Antibody edits against a bacterial MaoC family dehydratase

The antibody Fv covers a patch of strands and adjoining loops on a bacterial MaoC family dehydratase, where charged and polar side chains surround a few exposed hydrophobic ones.

Target sequence: MKSKKTFGVNLDKIQIGMQESYSCIITEEQVVKFAELSGDKNPIHLDEQYASKSRYKKRLAHGLFCASFFSAMFGTKLPGEGCVYANQKLYFKRPIYIGDMVEASIEVLKIDYAKKKVIFKTICRVKNKIAIDGEAEIFIP

Starting Fv: VH: QVQLVESGAEVKKPGSSVKVSCKASGGTFSQYVISWVRQAPGRGLEWMGRFIPNPGKANYAQNFPGRVTITADKSTSTVYMELRSLTSDDTAVYYCARQESSPAGGVWGQGTMVTVSS VL: AIRMTQSPSTLSASVGDRVTITCRASQTVYKYLAWYQQKPGKAPKLLIYDAKKLHSGVPSRFSGSGSGTEFTLTISSLQPDDFATYYCQQIWSSKNFTFGQGTRLEIK

All structures and outcomes here are computed rather than measured, so real binding may differ. Numbering is sequential along each chain, and antibody residues are marked heavy or light. Each round edits the baseline, the best design so far.

1. Introduce heavy Ser101→Val / light Asp50→Ser and you get a large decline in predicted binding. In the baseline, heavy Ser101 makes a backbone-to-backbone hydrogen bond with target Ile111, and light Asp50 forms a salt bridge with target Lys110. The variant cannot be placed reliably, so blaming the lost charge pair or the branched valine would be guesswork.

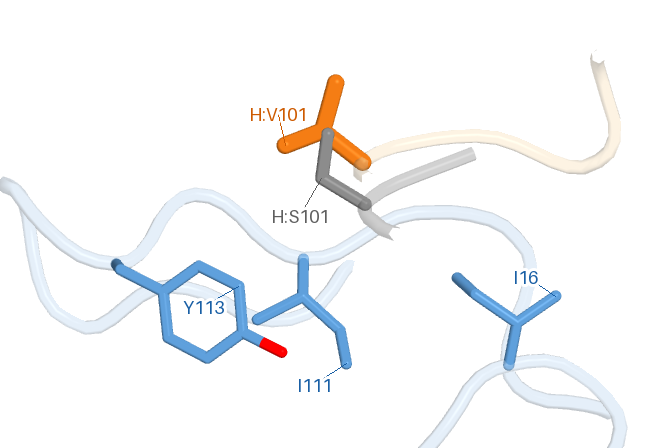
Heavy Ser101→Val, overlaid on the earlier pose near target Ile16, Ile111 and Tyr113, with the old side chain gray, the new one orange and target residues blue. Here and below, any dashes link polar atoms that lie close in one sampled model; the text goes by what most predictions agree on, which may be fewer bonds.

2. The heavy Arg50→Gln / light Asp50→Glu variant's predicted affinity sinks far below the baseline. The original residues form salt bridges with target Glu107 and Lys110, respectively. Glutamine gives up a charge and glutamate moves one farther out, but with no trustworthy pose we cannot tell which matters.

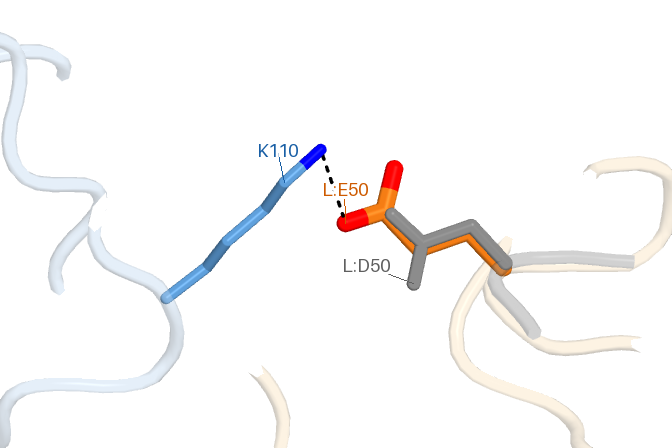
Light Asp50→Glu beside target Lys110.

3. Heavy Gln31→Arg / heavy Glu100→Tyr improves modelled binding. Both old side chains only graze the target. Heavy Arg31 now pairs with target Asp12, hydrogen-bonds to its backbone and engages target Tyr113. Heavy Tyr100 also lies against that tyrosine, and heavy Val33 gains contact with target Ile16. An aromatic neighbour plausibly suits the target ring better than a carboxylate does. Both edits enter the baseline.

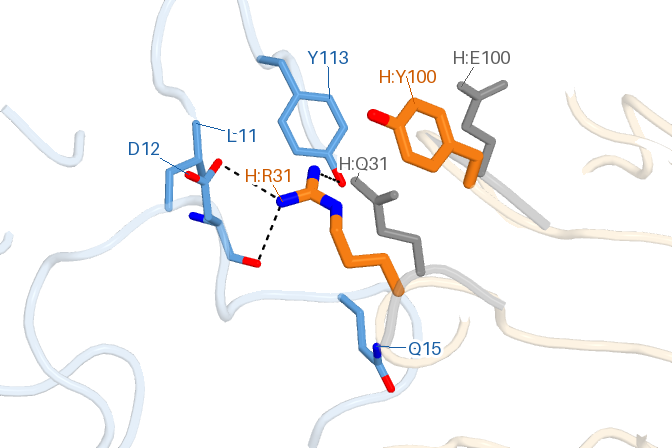
Heavy Gln31→Arg / heavy Glu100→Tyr with target Asp12, Gln15 and Tyr113.

4. For heavy Asn54→Leu / heavy Pro103→Asn, we'd expect stronger binding than the baseline's. In CDR-H2, leucine keeps the backbone hydrogen bond to target Gln15 and extends the packing from target Met18 to Lys13 and Gln15. In CDR-H3, asparagine loosens proline's contact with target Leu109, while heavy Val33 and Gln99 slip off target Ile16. The broader nonpolar contact may outweigh these losses, and both edits are kept.

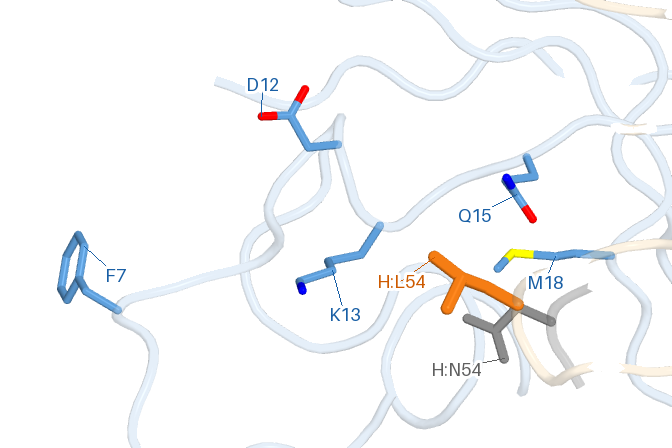
Heavy Asn54→Leu among target Lys13, Gln15 and Met18.

5. Introduce heavy Tyr100→Asp / light Tyr32→Phe and predicted binding falls sharply. The aspartate leaves target Tyr113 and only brushes Ile16. The phenylalanine still rests on target Leu109, Lys110 and Glu135, but lacks the hydroxyl that bonded to the glutamate. Either loss could be costly, and new CDR-H3 contacts with target Ile111 and Ile16 apparently fail to compensate.

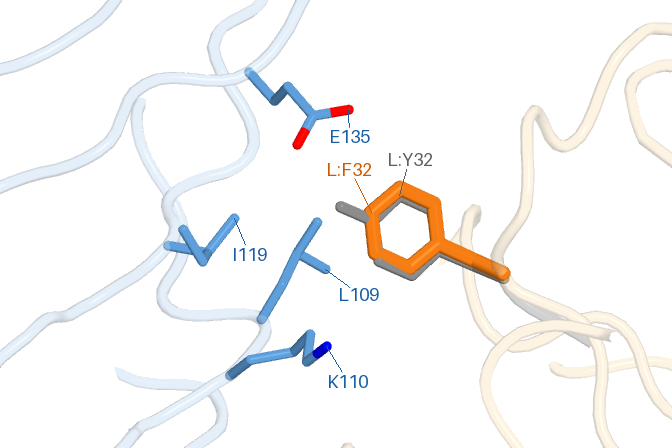
Light Tyr32→Phe with target Leu109, Lys110 and Glu135.

6. The heavy Pro55→Arg / heavy Gly105→Ala variant's computed affinity rises above the baseline. Where proline made no lasting contact, arginine lies along target Met18, hydrogen-bonds to the Gln19 backbone and forms a salt bridge with Glu20. That strand offers partners for both its aliphatic stem and its charged tip. Heavy position 105 has no stable contact before or after, though alanine could influence the shape of CDR-H3. Both edits carry forward.

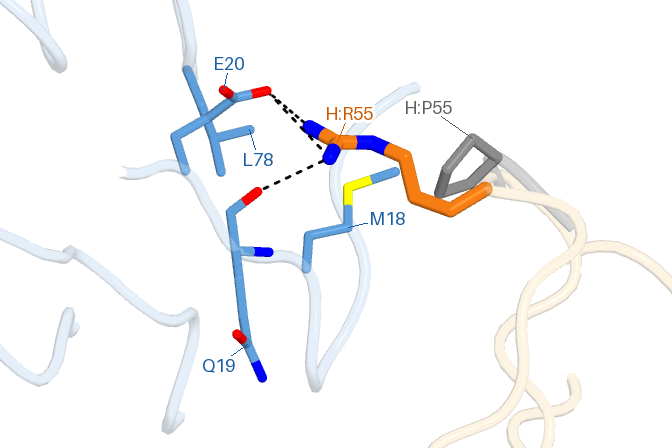
Heavy Pro55→Arg alongside target Met18, Gln19 and Glu20.

7. Heavy Arg50→Gly / light Lys31→Gln is predicted to weaken binding. Glycine removes the salt bridge to target Glu107. Glutamine takes a positive charge away from target Lys110, which ought to help, and heavy Tyr32 gains a backbone hydrogen bond to target Gln15. The missing arginine is therefore the likelier cause.

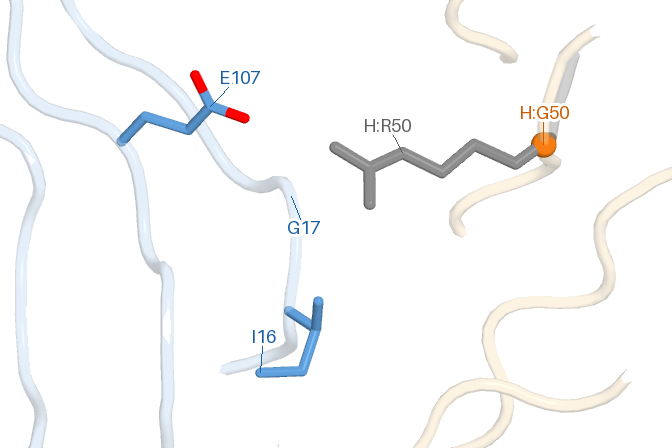
Heavy Arg50→Gly near target Ile16, Gly17 and Glu107.

8. For heavy Ile52→Thr / heavy Asn103→Glu, we'd expect much weaker binding than the baseline's. Threonine keeps isoleucine's contact with target Gln15 but uncovers Gly17. Glutamate sits more snugly against target Ile16 and Leu109 than asparagine did, yet brings its charge close to Glu107. Repulsion and lost nonpolar cover may both contribute.

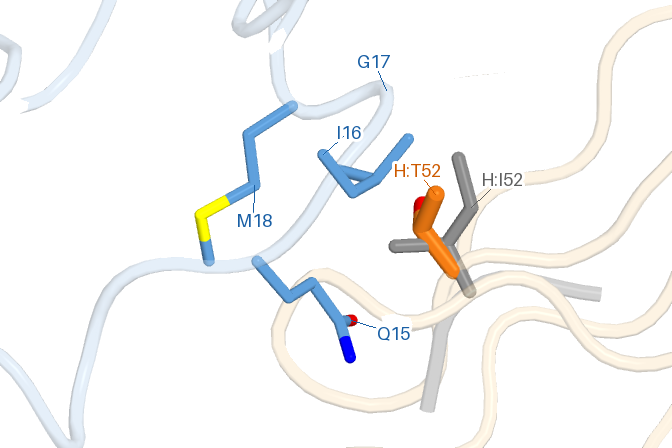
Heavy Ile52→Thr with target Gln15, Ile16, Gly17 and Met18.

9. Introduce heavy Tyr32→Phe / heavy Pro53→Glu and you get no real shift in predicted binding. Both positions go from skimming target Gln15 to making backbone hydrogen bonds with it, while heavy Ile52 loses its packing there. This looks like an even trade, and the baseline stands.

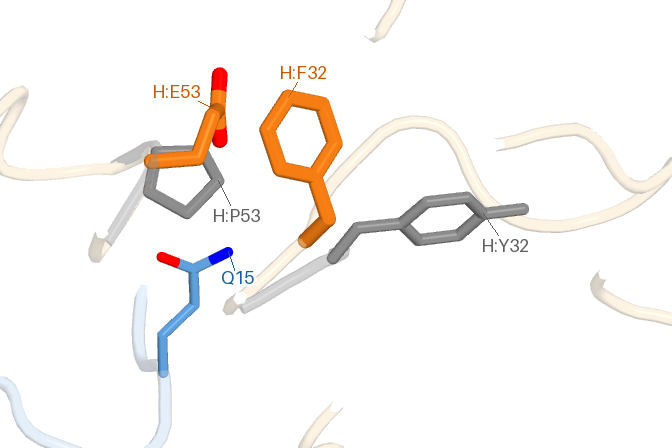
Heavy Tyr32→Phe / heavy Pro53→Glu around target Gln15.

10. The heavy Tyr32→Phe / light Tyr32→Arg variant's modelled affinity stays about level with the baseline. The heavy ring remains marginal to target Gln15. The light arginine exchanges tyrosine's packing and hydrogen bond for a salt bridge to target Glu135, at the price of approaching Lys110. Light Trp92 also gains contact with that glutamate, so keeping it engaged may offset the missing ring. Neither edit is kept.

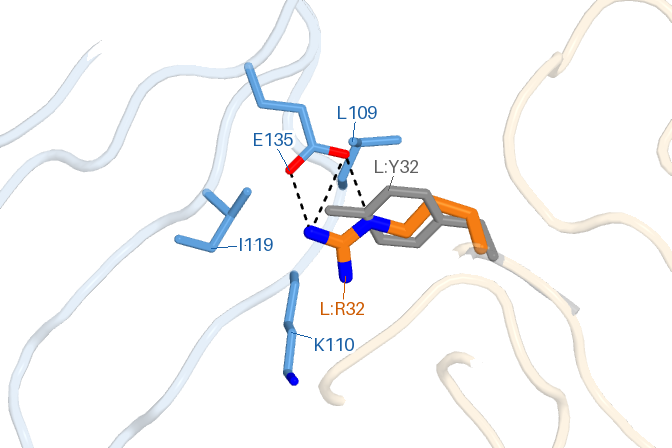
Light Tyr32→Arg with target Leu109, Lys110 and Glu135.

11. Heavy Ser101→Asp / light Tyr30→Arg has no appreciable effect on computed binding. Aspartate preserves the main-chain bond to target Ile111 and adds contact with Tyr113. Arginine leans on target Tyr91 as the tyrosine did, and turns a hydrogen bond to Asp133 into a salt bridge. Each seems to do its predecessor's job, and the baseline is unchanged.

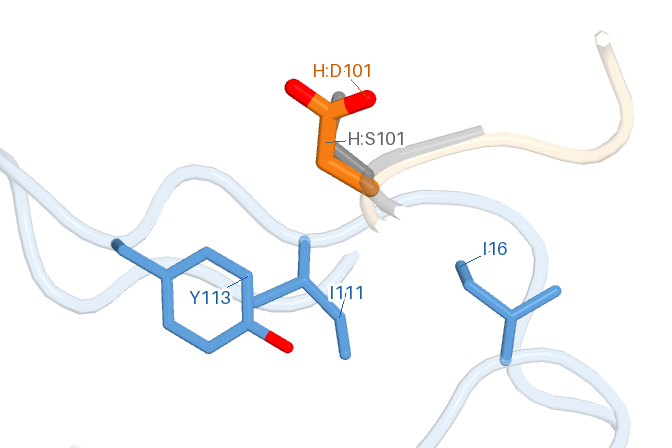
Heavy Ser101→Asp near target Ile16, Ile111 and Tyr113.

12. For heavy Arg31→Gln / heavy Ser101→Asp, we'd expect binding on par with the baseline's. The salt bridge to target Asp12 disappears, while the new aspartate again holds target Ile111 and touches Tyr113. Either that bridge is worth little or the added packing covers for it. Neither edit carries forward.

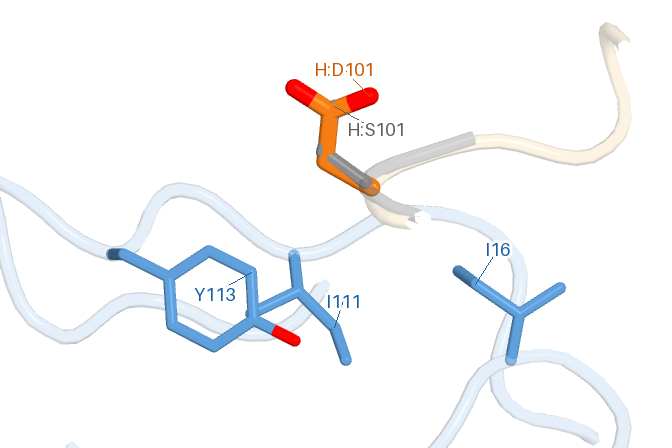
Heavy Ser101→Asp with target Ile16, Ile111 and Tyr113.

13. Introduce heavy Arg50→Thr / light Tyr32→Leu and predicted binding declines. Threonine cannot replace the salt bridge to target Glu107, and leucine retains only target Lys110, giving up Leu109 and Glu135. Heavy Arg31 also loses target Asp12. New contacts from heavy Ile52 and Asn59 to target Met18 and Gly17 seem too little to make up the difference.

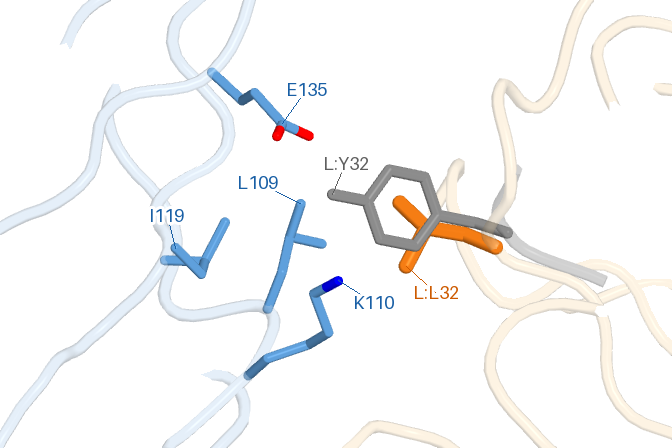
Light Tyr32→Leu with target Leu109, Lys110 and Glu135.

14. The heavy Arg31→Pro / light Ile91→Leu variant's expected affinity stays roughly level with the baseline. Proline trades the target Asp12 salt bridge for a backbone hydrogen bond to Gln15, and light position 91 hardly reaches target Leu109 either way. The baseline stays, though its bridge again looks dispensable.

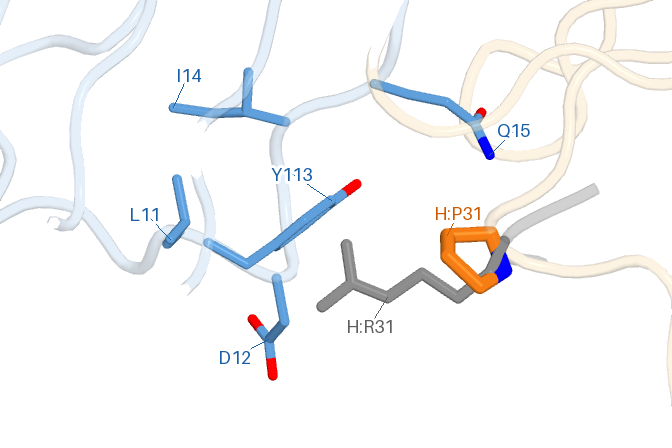
Heavy Arg31→Pro near target Asp12, Gln15 and Tyr113.

15. Heavy Arg55→Ala / light Trp92→Gln leaves predicted binding about the same. Alanine gives up arginine's hold on target Met18, Gln19 and Glu20. Glutamine loses tryptophan's contact with target Leu109, but keeps the packing and backbone bond at Lys121 and adds another hydrogen bond there. That gain may compensate, or the two large side chains may matter less than their contacts suggest. Neither edit is adopted.

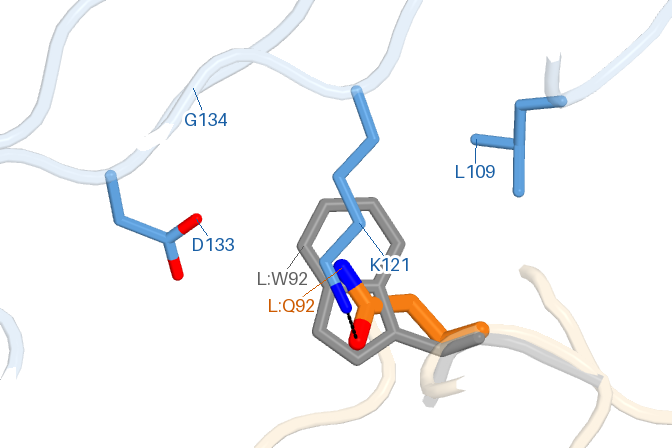
Light Trp92→Gln with target Leu109, Lys121 and Asp133.

The best design is the baseline reached in round 6, predicted to bind far better than the start. Its edits are all in the heavy chain: Gln31→Arg / Asn54→Leu / Pro55→Arg / Glu100→Tyr / Pro103→Asn / Gly105→Ala.

Final Fv: VH: QVQLVESGAEVKKPGSSVKVSCKASGGTFSRYVISWVRQAPGRGLEWMGRFIPLRGKANYAQNFPGRVTITADKSTSTVYMELRSLTSDDTAVYYCARQYSSNAAGVWGQGTMVTVSS VL: AIRMTQSPSTLSASVGDRVTITCRASQTVYKYLAWYQQKPGKAPKLLIYDAKKLHSGVPSRFSGSGSGTEFTLTISSLQPDDFATYYCQQIWSSKNFTFGQGTRLEIK

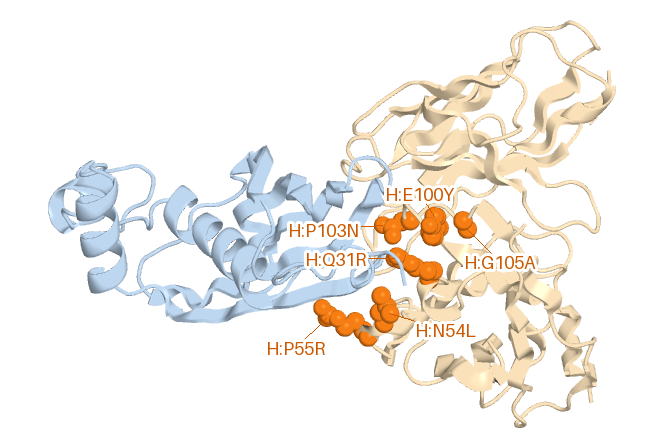
The final complex, with the target pale blue, the antibody pale orange and side chains that differ from the start as orange spheres.

Because edits came in pairs, preferences at single positions are inferences. On the heavy chain, the predictions favor arginine at 50 facing target Glu107, since every variant lacking it fares worse. They also favor hydrophobic side chains at heavy 52 and 54 over target Gln15, Gly17 and Met18, an aromatic at heavy 100 against target Tyr113, and serine or aspartate at heavy 101 keeping the backbone bond to target Ile111. The arginines at heavy 31 and 55 find acidic partners but appear replaceable.

On the light chain, the predictions favor keeping Asp50 opposite target Lys110, with hydrogen-bond donors, tyrosine or arginine, at light 30 and 32 for target Asp133 and Glu135. Either tryptophan or glutamine at light 92 can engage target Lys121. They argue against leaving target Glu107 or Glu135 without a polar partner, against a small polar residue at heavy 52, and against acidic side chains at heavy 100 or 103.